Editing a minibinder against an inorganic diphosphatase

A leucine projects from a strand of the inorganic diphosphatase of Kineobactrum salinum, and the starting 92-residue minibinder gathered several side chains around it. The binder paired its own strand 7 with that target strand and laid other strands against a nearby helix. All structures and outcomes described here were predicted by a model, and none came from an experiment.

Target sequence: MPVVYPANYGTLPSTLAGDNDPLDVLVYTREPVVPGALIRVRPIGILKMLDGGEQDDKLVAVPADEVDPAYTRVRDITDLPEIELQRLQAFFTVYKQLPAGRKQIELQGVGDRAAAFEVTRAALLRFAAEEGD

Starting binder sequence: DDDTVKVTVRDLKTGKTYTVTVDEDELKKKGQLVVELDTDDASLLVNIIYKNGEPFVALFREDPDYWDDYESSEDDPYYRNSLIVRIGPDDQ

Computed backbone of the complex, before any changes:
């Protein structure tokens, strides 16, 4: 299978994750989105993973209802067809095939909408506290 | 060339409105701000991102069961609760 991201990869610019980088996001869209663009989304879940032993979670999101109403009924990651979730997980699992001594990605599991909100809230608050002047 | 950016936040259940005001020069300098807004029944995080001379506003409510209860405007039109993602280069 050619290596193609299952969704658009981006960041939430107003967040700080636990590694002081912005929180990463995978956004499902019907068509690819131009790099650099801003898009309004709703979180639906989170991929919990390690990258070289460090927590490196990926938020999973869909376009906001006003951006693309085709996703209106997808409220939680469990609303995705099972095959789509399997594709997402498989992509990161295959990526683990790395030479010795290099950083490796370890998928720890999938969190639902509530878990995504908890991580997002923490990242937004961390940003607010560290950028508060 | 205004000195402030005003964001109106409306509670969709009651119609009550709230205003968040930020310094435009600070927003231009930092590129983005997150401001806490306490309403009668919720705490909101108001995310303001400055890009290409324009502010973009998103609201985050901490309780996912009440995600759609608020909307905001930084002029026209009003936007429901959302997050703003910058699509970026892959660095996997």
């Amino acid at each position: 299978m050619p290596v193609v991201y299952p969704a658009n990869y981006g960041t939430l610019p107003s967040t700080l994750a636990g590694d002081n980088d912005p929180l990463d996001v995978l956004v499902y869209t019907r068509e690819p989105v131009v790099p650099g663009a801003l898009i309004r989304v709703r979180p639906i879940g989170i991929l919990k993973m390690l990258d070289g032993g460090e927590q490196d979670d990926k938020l999973v999101a869909v376009p906001a209802d006003e951006v693309d109403p085709a996703y209106t009924r997808v409220r939680d990651i469990t609303d995705l067809p099972e095959i789509e979730l399997q594709r997402l997980q498989a992509f990161f699992t295959v990526y683990k095939q790395l030479p010795a001594g290099r950083k490796q990605i370890e998928l720890q599991g999938v969190g639902d909408r509530a878990a995504a909100f908890e991580v997002t809230r923490a990242a937004l608050l961390r940003f607010a506290a560290e950028e508060g002047d | 060339d205004d000195d402030t950016v005003k964001v109106t936040v409306r509670d969709l259940k009651t119609g009550k409105t709230y205003t968040v005001t930020v310094d435009e020069d600070e927003l231009k300098k930092k590129g983005q701000l997150v401001v806490e807004l306490d309403t009668d029944d919720a705490s909101l995080l108001v995310n303001i991102i400055y890009k290409n001379g324009e502010p973009f506003v998103a609201l985050f409510r901490e309780d996912p069961d009440y995600w759609d209860d608020y909307e905001s405007s930084e002029d026209d039109p009003y936007y429901r609760n959302s997050l703003i993602v910058r699509i970026g280069p892959d660095d996997q």

Each mutant was built on the baseline, the best design so far, and compared with it. The first carried the binder edits E74R, I87M and D90S. Loop residue E74 had no steady contact, I87 in strand 7 touched target N8, V33 and I39, and loop residue D90 lay against target Y9. The combination was predicted to be neutral and was not kept. M87 also reached target V27, while S90 only grazed target T11. Methionine preserved the backbone hydrogen bonds to target G36 and A37, which may explain the tolerance.

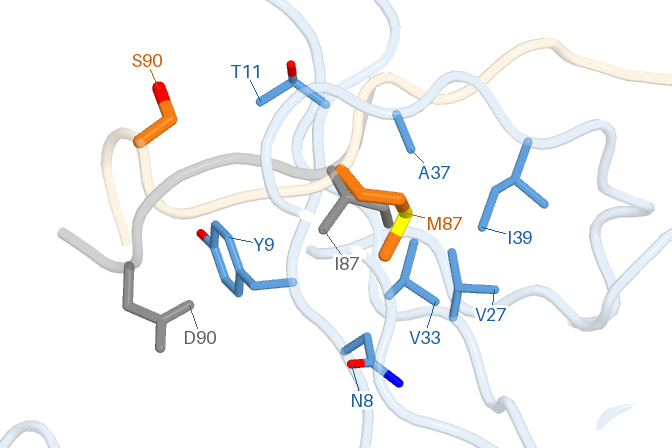
I87M and D90S near target Y9, V27, V33 and I39, with old side chains gray, new ones orange and target residues blue. In every panel, a dashed line is a polar contact in that particular model; a bond that most other predictions lack is treated as absent in the text.

The next mutant combined V34M, P64M and R86W. V34 in strand 3 had touched target S14, F127 and A128, loop residue P64 target R113 and F117, and R86 in strand 7 target P13 and L38. It ranked lower. The model could not place it reliably; three bulkier side chains may have crowded the interface.

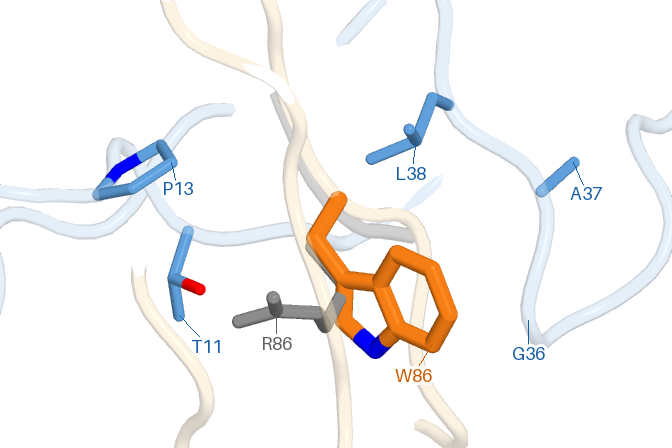
R86W beside target T11, P13 and L38.

V34I, I84L and V85Y revisited strand 3 and altered strand 7, where I84 touched target L38 and V85 sat among target G10, L12, V25, V27 and V41. Affinity was expected to be unchanged, and the baseline stayed. I34 reached target L124, L84 shifted to target P13 and R40, and Y85 hydrogen-bonded to the target backbone at N8, Y9, G10 and V25. The cost of burying a hydroxyl may have offset those bonds.

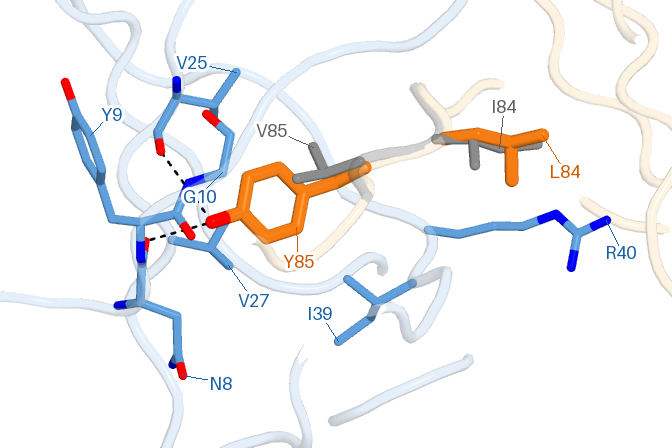
V85Y and I84L among target N8, Y9, G10, V25 and R40.

F56Y, R86Q and I87L changed two neighbours of target L38, in strands 5 and 7, and the isoleucine beside target N8. These edits were predicted to be harmless but were not retained. Y56 and Q86 still met target L38, while L87 lost target N8. Strand 7 kept its backbone pairing, which perhaps mattered more than these side chains.

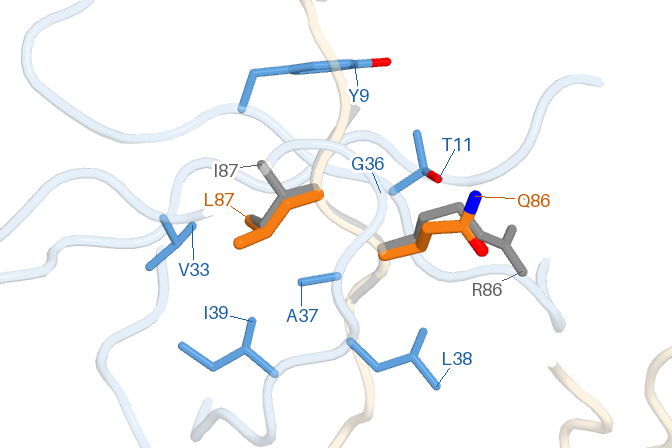
I87L and R86Q near target T11, V33, L38 and I39.

F60V, Y79W and R80E followed. F60 in strand 5 had rested on target helix residues F117, T120, R121 and L124; in a loop, Y79 touched target R40 and R80 grazed target E66. This mutant was far less likely to bind, by the model, which found no convincing placement. Valine probably could not fill the ring's space, although the loop edits may have contributed.

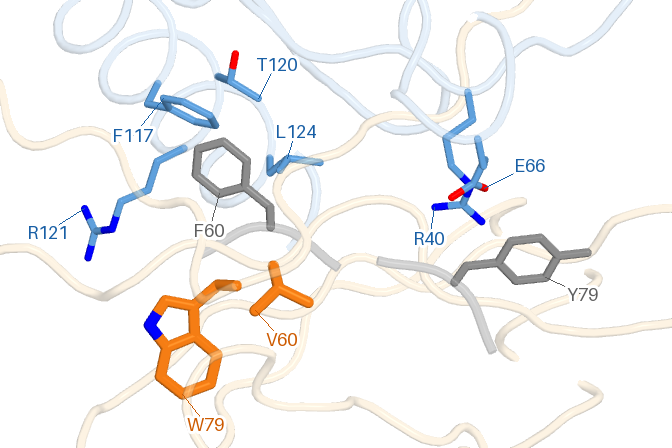
F60V and Y79W with target R40, F117, T120, R121 and L124.

E36L, E62I and I84M replaced a strand 3 glutamate grazing target L125, a loop glutamate salt-bridged to target R121, and the isoleucine on target L38. The set was predicted to be deleterious. The bound geometry was uncertain, leaving the lost charge pair as one plausible cause.

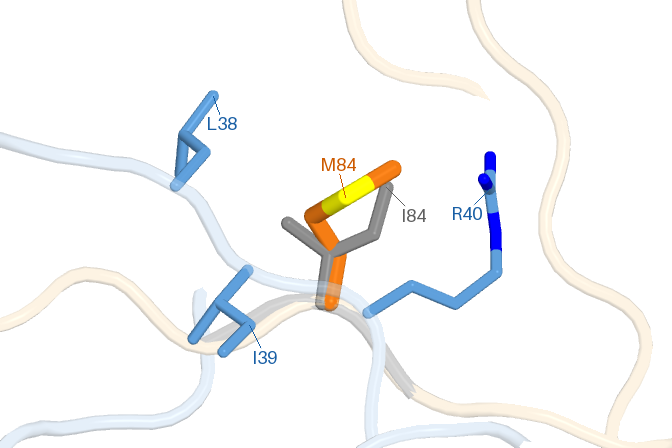
I84M beside target L38, I39 and R40.

K51H and R86K both altered residues lying on target L38. K51, in strand 4, had also hydrogen-bonded to the backbone of target G36, and R86 had touched target P13. The pair was expected to enhance affinity and became the baseline. Both new side chains stayed on target L38 but gave up those other contacts, while K86 kept the backbone bond to target T11. The contacts did not explain the gain.

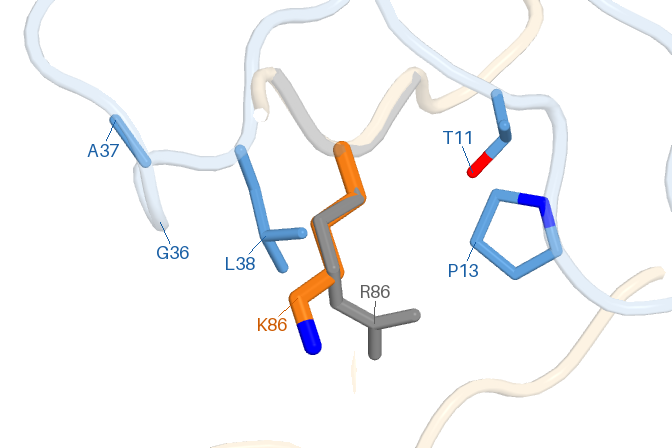
R86K beside target T11, P13 and L38.

K29R changed a helix 1 residue with no steady contact, and P64K replaced the proline that touched target F117 and hydrogen-bonded through its backbone to target R113. The model judged this mutant less likely to bind. K64 met target A114 and F117 but lost R113. Proline may have held the loop in shape, and lysine brought positive charge near an arginine.

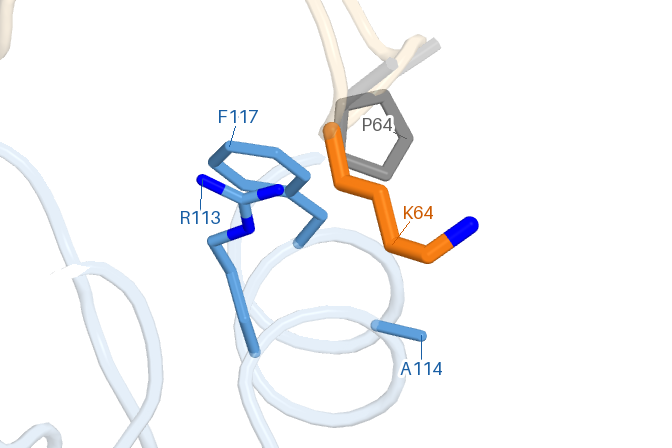
P64K near target R113, A114 and F117.

K30A, K86Q and G88E came next. K30 in helix 1 had bonded to the backbone of target E131, while K86 and loop residue G88 formed backbone bonds with target T11 and Y9, respectively. The edits were predicted to be very harmful, and no reliable complex emerged. Glutamine had been tolerated at binder position 86 earlier, so suspicion fell on the other two edits.

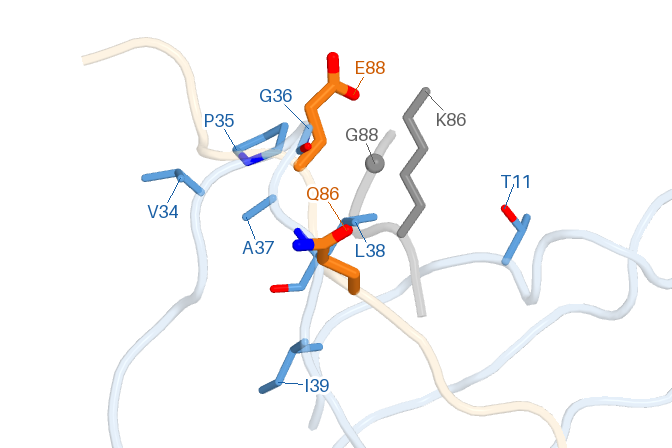
K86Q and G88E, laid onto the earlier design's pose, near target T11, P35, G36 and L38.

L45I, I49Y and R80V altered two strand 4 residues and a loop. L45 had touched target L124 and L125, I49 target P13, and the R80 backbone had bonded to target E66. The mutant ranked far lower. I45 kept its partners and Y49 added target L38, but V80 had no steady contact and binder V34 lost target S14. A loosened loop may have contributed, though the contacts hardly explained so large a drop.

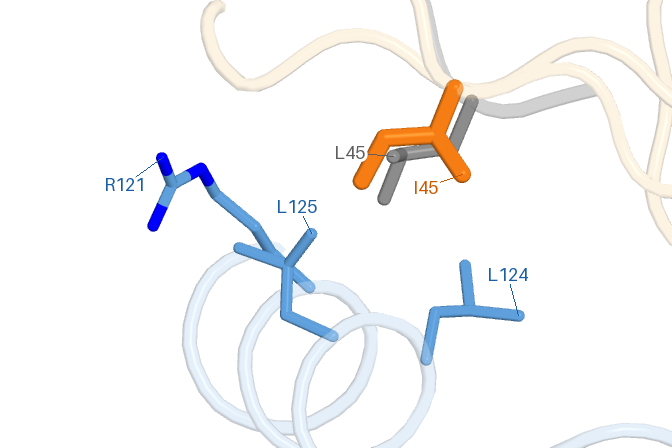
L45I against target R121, L124 and L125.

S82K, K86I and D90V replaced a loop serine hydrogen-bonded to target R40, the lysine on target L38 and the aspartate on target Y9. Together they were expected to reduce affinity. I86 added target P13, K82 moved to target A64 and V90 to target Y5, and binder Y79 lost target R40. That arginine may have repelled the new lysine.

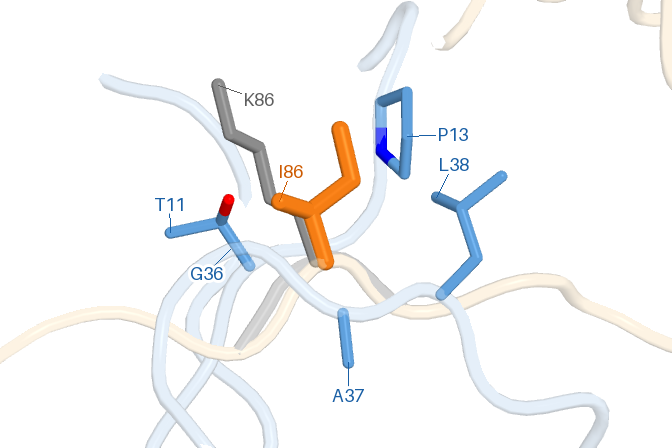
K86I beside target T11, P13 and L38.

E36Q and L83F changed the glutamate on target L125 and a strand 7 leucine enclosed by target L12, P43 and T120. The predicted effect was deleterious. Q36 lost its contact, while F83 kept the same neighbours, possibly fitting less comfortably among them. Neither edit was tested alone.

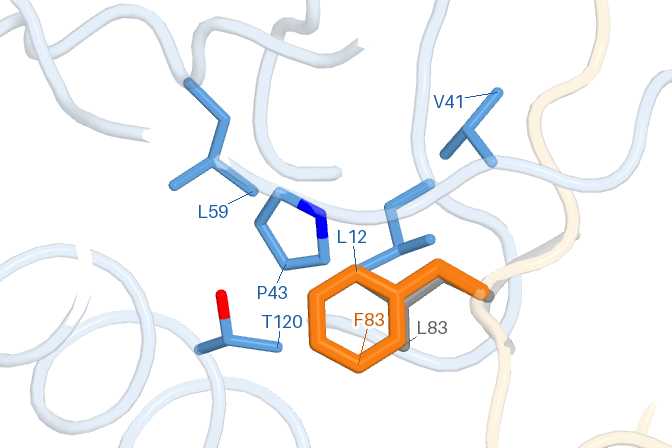
L83F among target L12, V41, P43 and T120.

Another mutant carried V34T, E62V and R80Q. V34 had touched target S14, L124, F127 and A128, E62 had paired with target R121, and R80 had bonded to target E66. It was less likely to bind, by the model. T34 and Q80 made only glancing contacts, and V62 touched target R121 without a salt bridge. Threonine's hydroxyl probably suited the largely nonpolar patch poorly, though all three edits removed interactions.

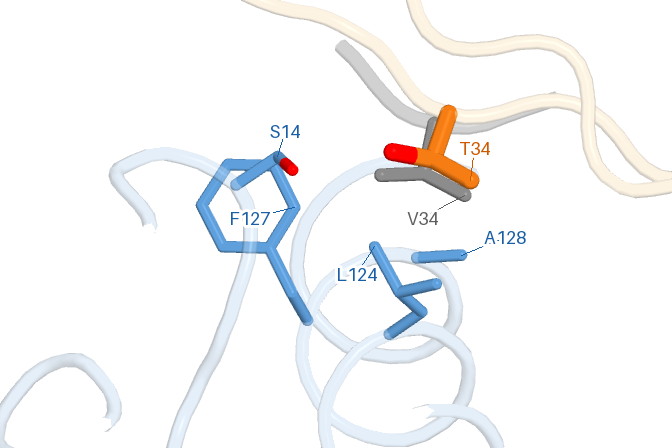
V34T facing target S14, L124, F127 and A128.

I84L, P89N and D90P altered the isoleucine on target L38 and R40, a loop proline without steady contact, and the aspartate on target Y9. The mutant ranked level with the baseline and was set aside. L84 and P90 kept their predecessors' partners and N89 remained free, consistent with a tolerant tail.

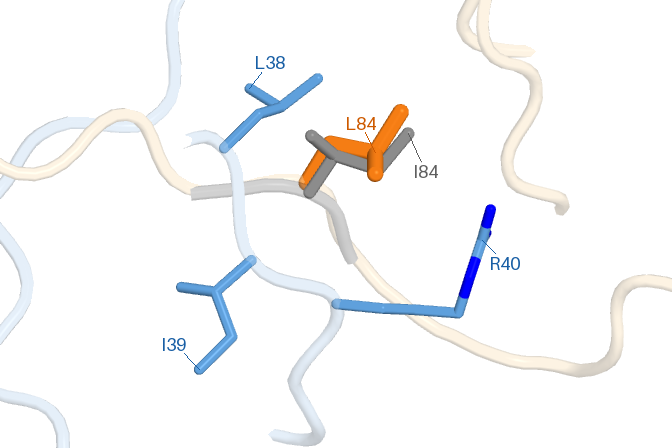
I84L beside target L38, I39 and R40.

E26K, K30R and G88P changed a helix 1 glutamate without steady contact, the lysine bonded to target E131, and the glycine bonded to target Y9. They were predicted to be beneficial and were carried forward. K26 grazed target E131 and R30 lay against it; P88 rested on target Y9 and made a backbone bond to target G36. Extra positive charge may have suited the target's acidic end, and proline may have stiffened the exit from strand 7.

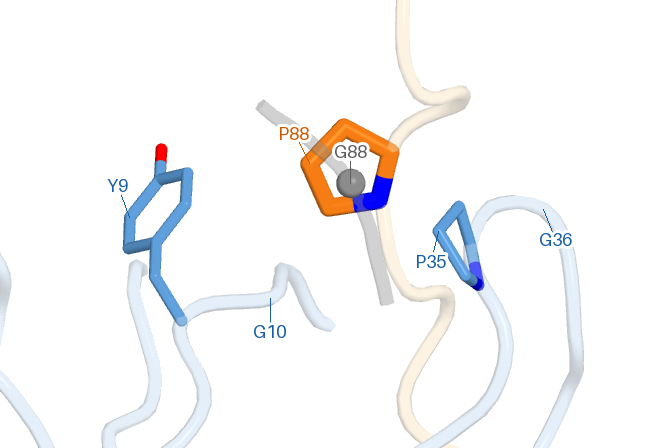
G88P near target Y9, G10, P35 and G36.

Q32G, N47D and I84L were then combined. Q32 in strand 3 had touched target P13, S14 and F127, N47 in strand 4 had hydrogen-bonded to target S14, and I84 lay on target L38 and R40. This mutant ranked higher and became the baseline. G32 only brushed target F127, while D47 and L84 kept the old partners, and binder I49 reached target L38. Removing the glutamine may have let the sheet settle, but no edit could be credited alone.

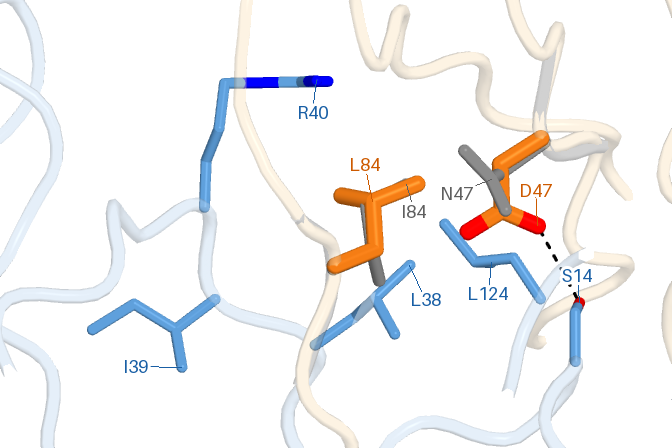
I84L and N47D with target S14, L38 and R40.

That mutant was the best design overall. It carried E26K, K30R, Q32G, N47D, K51H, I84L, R86K and G88P, ranked far higher than the start, and had a confidently predicted interface.

Final binder sequence: DDDTVKVTVRDLKTGKTYTVTVDEDKLKKRGGLVVELDTDDASLLVDIIYHNGEPFVALFREDPDYWDDYESSEDDPYYRNSLLVKIPPDDQ

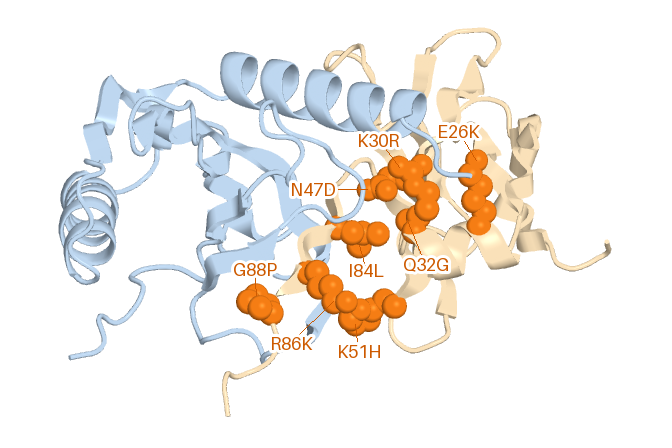
The final complex, with the target pale blue, the binder pale orange and side chains that differ from the start as orange spheres.

The predictions favored a binder whose positions 83 to 88 paired through the backbone with target T11, G36, A37, I39 and V41. Nonpolar side chains supported that pairing: leucine at binder position 83, leucine or isoleucine at 84, and valine and isoleucine at the more permissive 85 and 87. Against the target helix, the model favored an aromatic F60, aliphatic residues at binder positions 34 and 45, and glutamate at 62 beside target R121. It also preferred, as groups, binder H51 with K86, K26 and R30 with P88, and G32 with D47 and L84.

The edits to avoid were less certain, because each came with others. The predictions disfavored binders that shrank F60, enlarged L83, put threonine or methionine at 34, made 62 nonpolar, replaced P64 or R80, or introduced lysine at 82 or glutamate at 88.